Recognition of the UPF0248 protein H5T46_05130 by a minibinder

A helical histidine, with a proline and several arginines nearby, marks a site on the UPF0248 protein H5T46_05130. A 77-residue helical minibinder is modelled against it.

Target sequence: MIKSKNPRDIINEIKWRGLSLEDCEIVYLHRGAPGDRKVVRATEVEKIEGGFMLIGGTMIPFHRILEIRFKGETVFERRRA

Starting binder: NWFLKMSPKKLVIYIKDAIEDGGLDIPPDASLREAARLMLNFTMENEPDLVFSEKEEEEMLERLEDVYEVVKKIRAQ

Modelled complex:
Amino acid sequence: MIKSKNPRDIINEIKWRGLSLEDCEIVYLHRGAPGDRKVVRATEVEKIEGGFMLIGGTMIPFHRILEIRFKGETVFERRRA
Amino acid sequence: NWFLKMSPKKLVIYIKDAIEDGGLDIPPDASLREAARLMLNFTMENEPDLVFSEKEEEEMLERLEDVYEVVKKIRAQ
Repeated sequence: MIKSKNPRDIINEIKWRGLSLEDCEIVYLHRGAPGDRKVVRATEVEKIEGGFMLIGGTMIPFHRILEIRFKGETVFERRRA
Repeated sequence: NWFLKMSPKKLVIYIKDAIEDGGLDIPPDASLREAARLMLNFTMENEPDLVFSEKEEEEMLERLEDVYEVVKKIRAQ
């Protein structure tokens, strides 16, 4: 069971526990994509720098993350105002 | 603390994105200090590992006031 509650800590927990990043899906806001969302596996996060993730050459702020799934189970979901 | 070390240009980009796509809601009649407090609270809620001394918090709030003026100018065109 993933214990961390925010996106940065969830990704780090998966890494330090030796779990598979391939089992982790990250859903983030992406204007122009179908439904304004994009899904990547955590393996596609090339680098974390400050408040940003580097994905496919683009720096994506963590606050864009809408949902994280681990082995198909939602472990983070951003509340809607 | 990476938020304290963020360049002014990057901070403007970060805050603009938070307002437009991150769910940060700043009332249009908020004072600069009120807006800066909302920005700081939003960031700390999203990044709970960030820690600020009293001095660092005040410095950050002052910077965020300046950042908000820039963000408002950019968004107004």

All structures and binding effects here are computed, not measured. Each round changes binder residues in the parent, the best design so far.

Round 1. The changes are Trp2 to Gln, Phe42 to Ser and Glu47 to Met. The old residues meet target Gly50 and Gly51, His63, and Arg8, respectively. Introducing the three greatly decreases predicted affinity, and the parent stays. No reliable pose emerges, plausibly because two aromatic contacts and a salt bridge go together.

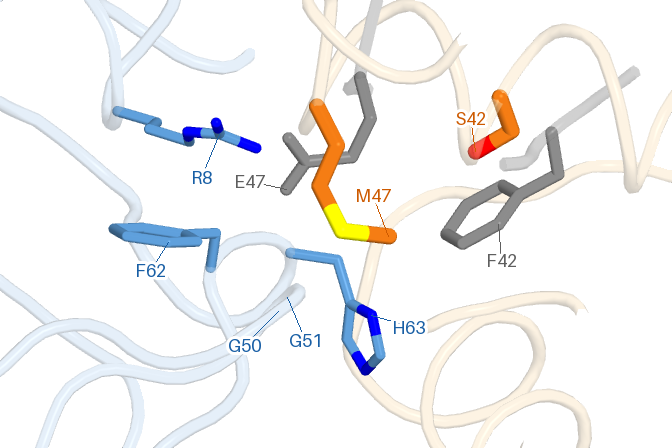
Glu47 to Met and Phe42 to Ser, old side chains gray and new orange, with target Arg8, Gly50, Gly51, Phe62 and His63 in blue. Throughout, dashed lines are the polar contacts of just the one model drawn; the discussion ignores those that don't recur across predictions.

Round 2. The binder is changed by Asp21 to Glu and Asp49 to Ser. Asp21, in helix 1, touches target Leu29 and pairs with Arg31 and Arg64, while loop residue Asp49 lies near target Asp9. What follows is a large predicted enhancement of binding, and this becomes the parent. Glu21 keeps the salt bridge to target Arg31, rests against Arg64 and makes a backbone hydrogen bond to Arg78, while Ser49 has no steady partner. Binder Lys10 gains a salt bridge to target Glu49. Longer reach, relief of charge repulsion, or both may be responsible.

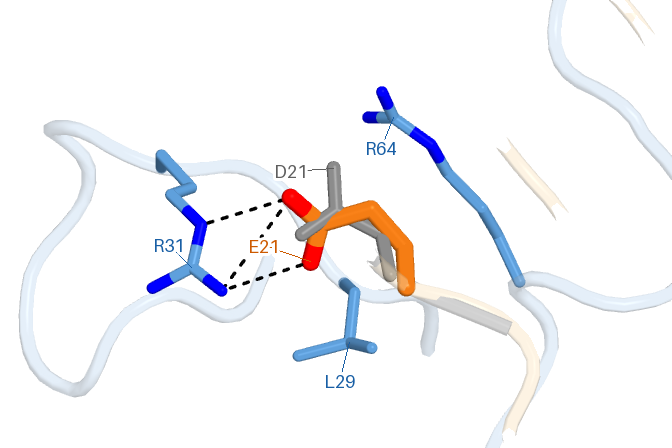
Asp21 to Glu, with target Leu29, Arg31 and Arg64.

Round 3. This round looks at Met6 to Arg and Asp17 to Glu. Loop residue Met6 grazes target Gly51 and Phe52. Asp17, in helix 1, touches target Pro61, hydrogen-bonds to His63 and pairs with Arg64. The prediction is sharply reduced binding. The complex cannot be placed with confidence. Glutamate preserves the charge, so its length may be at fault, though the new arginine could be too.

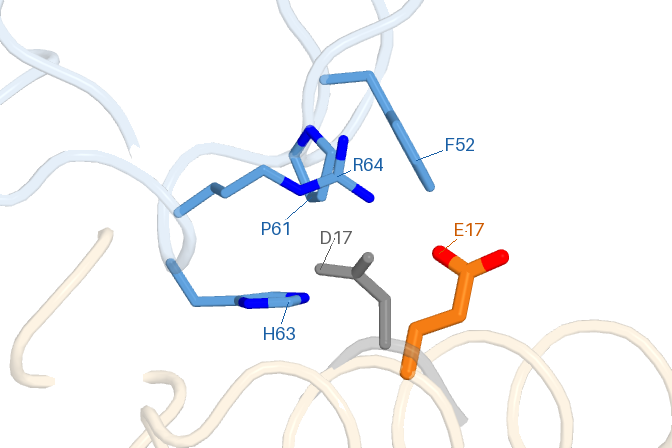
Asp17 to Glu, with target Phe52, Pro61, His63 and Arg64.

Round 4. Glu21 to Arg and Glu47 to Leu replace the salt-bridge partners of target Arg31 and Arg8. The pair likely makes a far looser binder than the parent, according to the model. No dependable pose results, probably because two acids are lost and a positive charge now faces arginines.

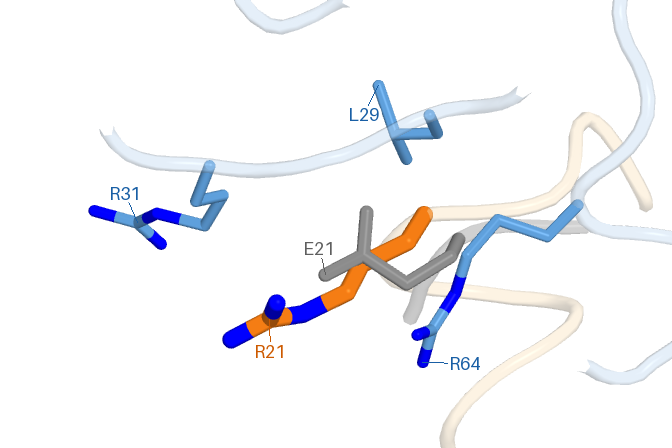
Glu21 to Arg, with target Leu29, Arg31 and Arg64.

Round 5. The changes are Trp2 to Tyr, Val12 to Ile and Pro48 to Glu. Trp2 lies against target Arg8, Gly50 and Gly51, and Pro48 against target Asn6, while Val12 has no steady contact. Adding these should make predicted binding much weaker. Tyr2 keeps the same partners, but Glu48 only brushes target Lys5 and Asn6, and binder Ala18 stops packing against target His63. A smaller ring or a loop loosened without proline could explain the loss.

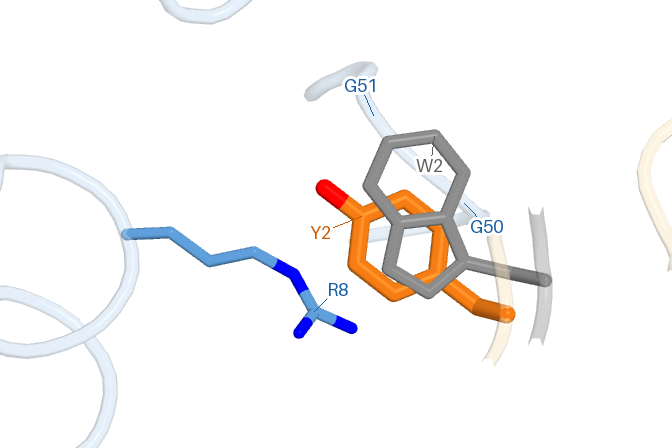
Trp2 to Tyr, with target Arg8, Gly50 and Gly51.

Round 6. Asp17 to Tyr and Phe42 to Leu alter two neighbours of target His63, one hydrogen-bonding from helix 1 and one packing from helix 2. Introducing them greatly decreases computed affinity. No convincing pose remains. Tyrosine may be too bulky for the acid's place, and leucine may cover the histidine less well than a flat ring.

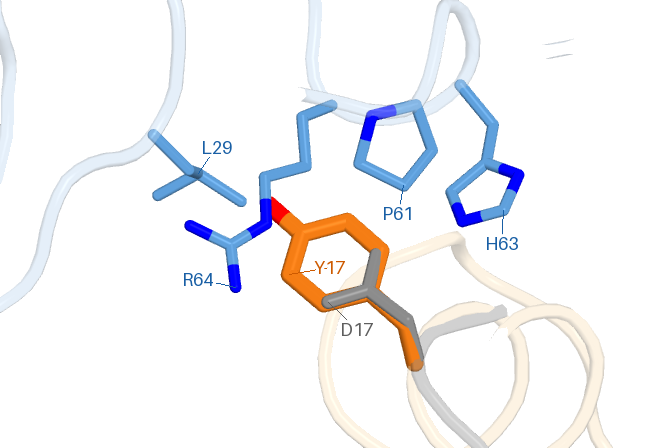
Asp17 to Tyr laid onto the parent's pose, with target Leu29, Pro61, His63 and Arg64.

Round 7. Helix 1 is changed by Lys16 to Leu and Asp17 to Ser. Only Asp17 steadily engages the target, at Pro61, His63 and Arg64. Severe impairment of binding is predicted. Ser17 scarcely reaches those residues, and binder Glu21 loses its salt bridge to target Arg31. Since Leu16 also makes no lasting contact, the missing carboxylate is the likelier cause.

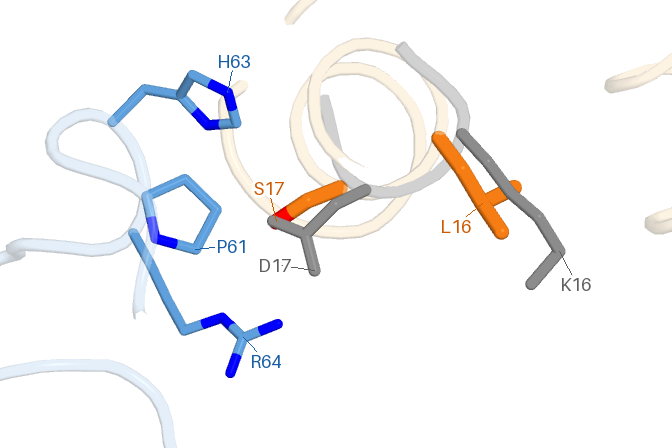
Asp17 to Ser and Lys16 to Leu, with target Pro61, His63 and Arg64.

Round 8. Next come Glu45 to Arg in helix 2 and Glu69 to Leu in helix 3, where neither acid holds on to the target. The predicted call is enhanced binding, and both changes enter the parent. The new residues also stay off the interface, so contacts do not explain the gain.

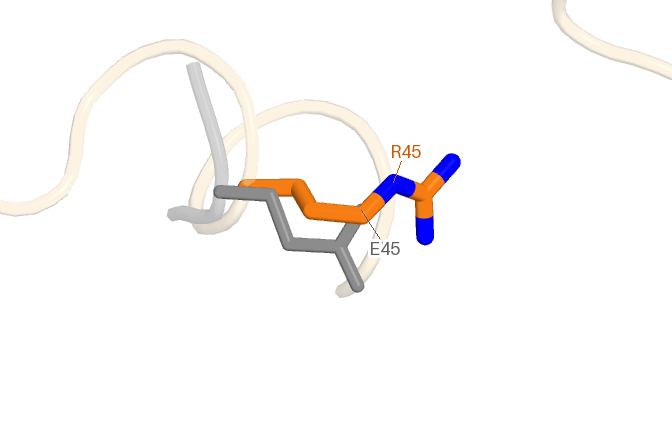
Glu45 to Arg, with no target residue close enough to draw.

Round 9. Glu20 to Phe and Glu21 to Gln replace acids that respectively graze and pair with target Arg31. The result is expected to be a far looser binder than the parent. Phe20 finds no steady partner, and Gln21 touches target Arg31 and Arg64 without the salt bridge or the backbone bond to Arg78. Glutamine nearly matches glutamate in shape, which suggests that charge matters here, although Phe20 may contribute.

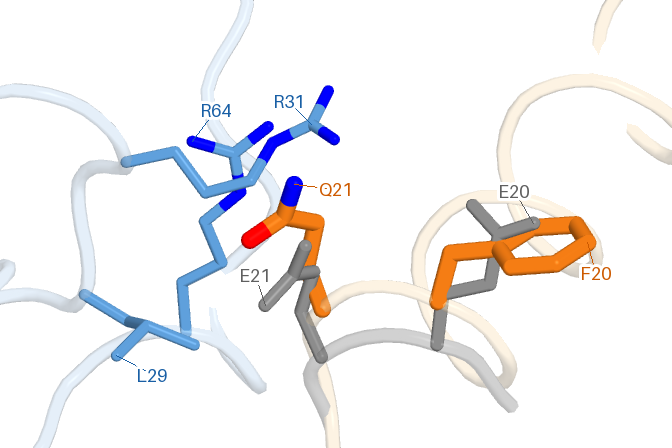
Glu21 to Gln and Glu20 to Phe, with target Leu29, Arg31 and Arg64.

Round 10. The changes are Trp2 to Asn, Asp17 to Gln and Ala18 to Asp. Trp2 covers the target's glycine pair, while Asp17 and Ala18 both meet target His63, the latter through packing and a backbone hydrogen bond. Adding them should make modelled binding much weaker. The pose becomes uncertain, perhaps from lost aromatic surface and crowding around the histidine.

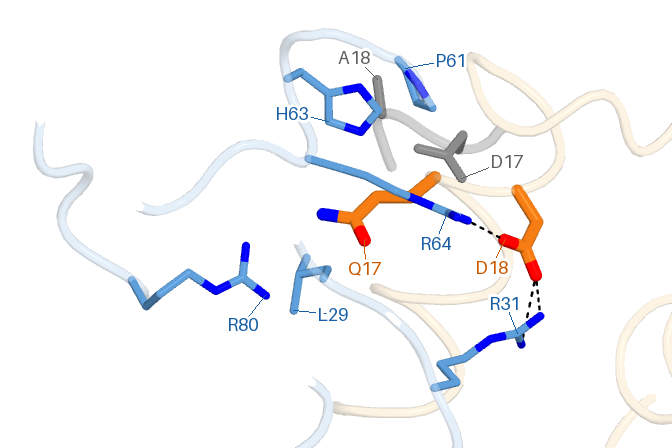
Asp17 to Gln and Ala18 to Asp, with target Arg31, Pro61, His63 and Arg64.

Round 11. Lys10 to Asn and Asp17 to Gln affect the helix 1 partners of target Glu49 and Arg64. Introducing them lowers predicted affinity steeply. No trustworthy pose is found, presumably because neutral amides sustain neither salt bridge.

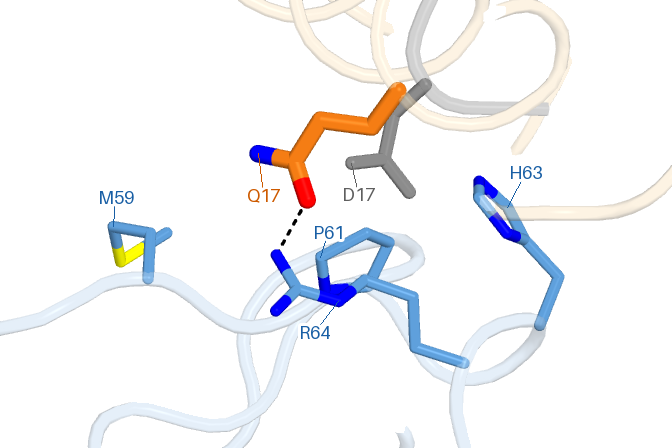
Asp17 to Gln, with target Met59, Pro61, His63 and Arg64.

Round 12. The binder is changed by Met6 to Ser and Asn46 to Lys. Met6 lightly touches target Gly51 and Phe52, as Asn46 does target Asn6 and His63. A large predicted impairment follows. Ser6 has no steady contact, Lys46 only skims target Asn6, and binder Glu21 loses packing against target Arg31 and Arg64. Lost nonpolar bulk or added positive charge near a basic surface may be the cause.

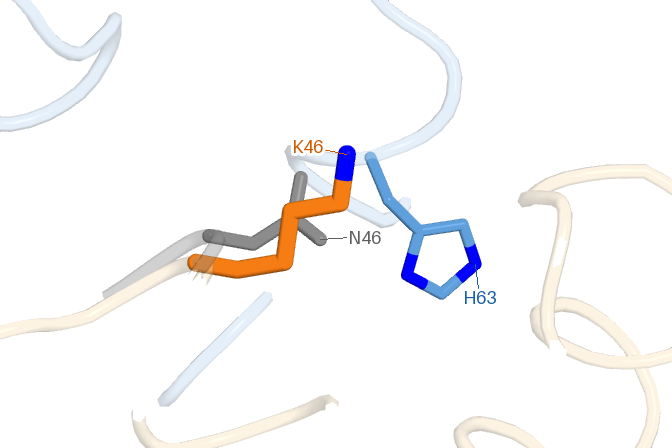
Asn46 to Lys, with target His63.

Round 13. Under examination are Tyr14 to Asp and Phe42 to Gln. Tyr14, in helix 1, spans target Gly51, Phe52 and His63, and Phe42 meets the same histidine. The prediction is greatly reduced binding. The binder has no assured placement, which suggests that smaller polar groups cannot stand in for this pair of rings.

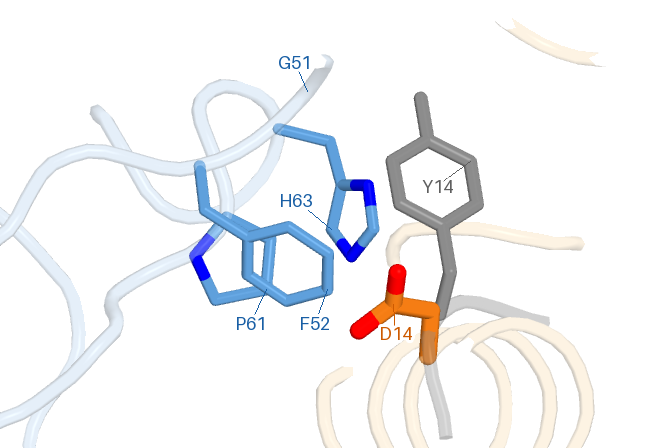
Tyr14 to Asp laid onto the parent's pose, with target Gly51, Phe52, Pro61 and His63.

Round 14. Lys5 to Asn in the opening loop, Ile15 to Phe in helix 1 and Thr43 to Val in helix 2 replace residues without steady target contacts. They likely make a tighter binder, by prediction, and are carried forward. None engages the target, but binder Met6 and Lys10 now lie against target Phe52, and Asn46 hydrogen-bonds to target Arg78. Binder Ala18 and Glu21 give up some contacts. Altered packing within the binder may adjust how it sits.

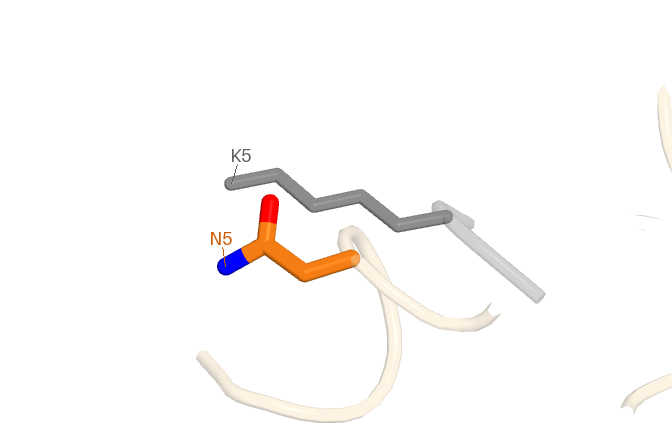
Lys5 to Asn, with no target residue near enough to show.

Round 15. The changes are Met6 to Gln and Ala18 to Pro. Met6 now rests on target Gly50 and Phe52, and Ala18 retains its backbone hydrogen bond to target His63. Adding both is expected to make binding far weaker. No reliable pose survives. Proline may distort helix 1, and glutamine may suit the nonpolar patch poorly.

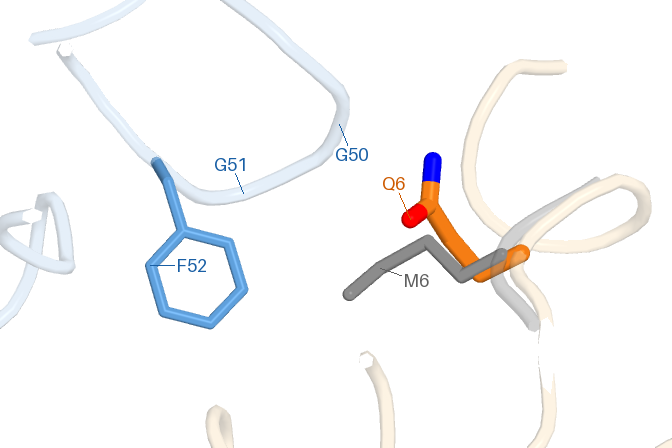
Met6 to Gln laid onto the parent's pose, with target Gly50, Gly51 and Phe52.

Round 16. Lys55 to Ala and Arg75 to Leu fall in helix 3, at residues with no lasting target contact. Introducing them decreases predicted affinity. Neither replacement engages the target, and binder Glu47 trades its proximity to target Asp9 for a salt bridge with Arg8. That looks favorable, so the contacts leave the decline unexplained.

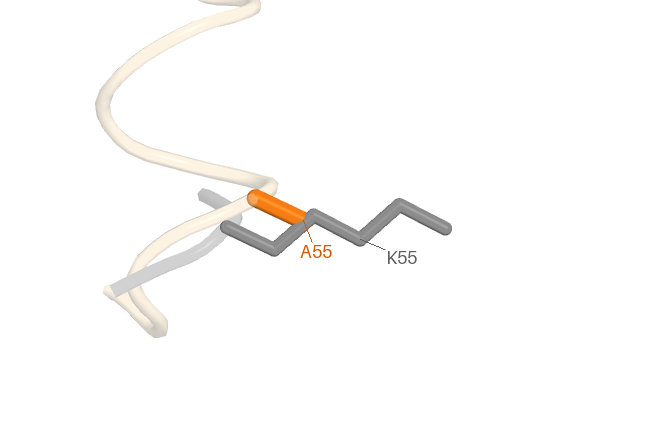
Lys55 to Ala, with no target residue within drawing range.

Round 17. The binder is changed by Tyr14 to Met and Asp17 to Glu. Tyr14 covers target Gly51, Phe52 and His63, and Asp17 engages target Pro61, His63 and Arg64. What follows is a large computed impairment of binding. The pose is unresolved, perhaps because a flexible chain replaces a ring and the longer acid fits poorly.

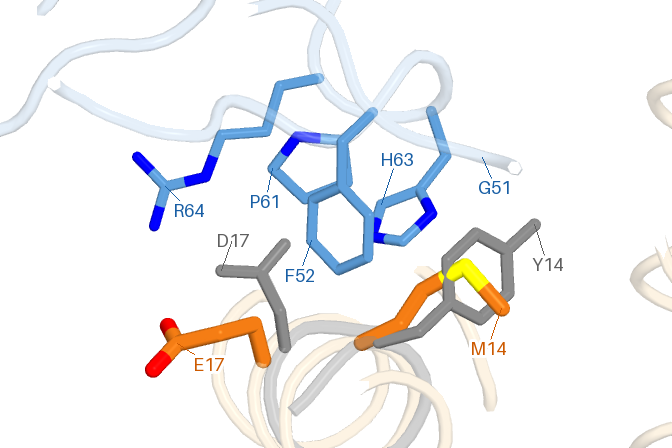
Tyr14 to Met and Asp17 to Glu, with target Gly51, Phe52, Pro61, His63 and Arg64.

The best design is that of round 14, predicted to bind far better than the start, with a confidently modelled interface. It carries Lys5 to Asn, Ile15 to Phe, Asp21 to Glu, Thr43 to Val, Glu45 to Arg, Asp49 to Ser and Glu69 to Leu.

Final binder: NWFLNMSPKKLVIYFKDAIEEGGLDIPPDASLREAARLMLNFVMRNEPSLVFSEKEEEEMLERLEDVYLVVKKIRAQ

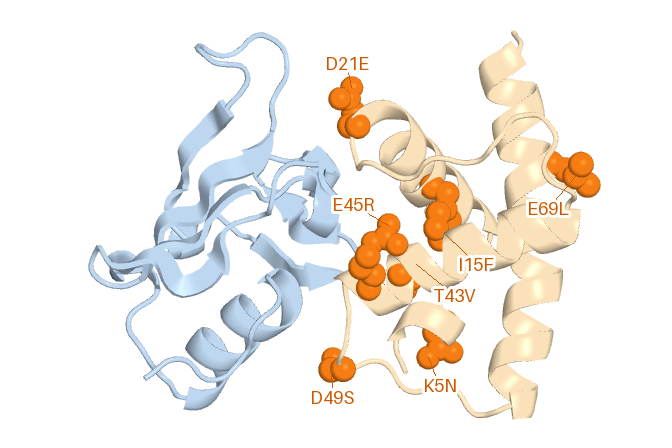
The final complex, target pale blue and binder pale orange, with side chains that differ from the start as orange spheres.

Because changes always come in groups, each position's needs are inferred. The predictions favor a binder that surrounds target His63 with aromatic rings at 14 and 42, alanine at 18 and aspartate at 17, the last also pairing with target Arg64. They favor glutamate at 21 for target Arg31, lysine at 10 for target Glu49, and neutral serine at 49, which in the final model hydrogen-bonds to target Asp9. In the loops, they favor bulky Trp2 and nonpolar Met6 over target Gly50 to Phe52, with Glu47 and Pro48 beside target Arg8 and Asn6. They disfavor replacing Asp17, even with glutamate, removing the interface rings, neutralizing or reversing the charge at 21, and putting proline or aspartate at 18.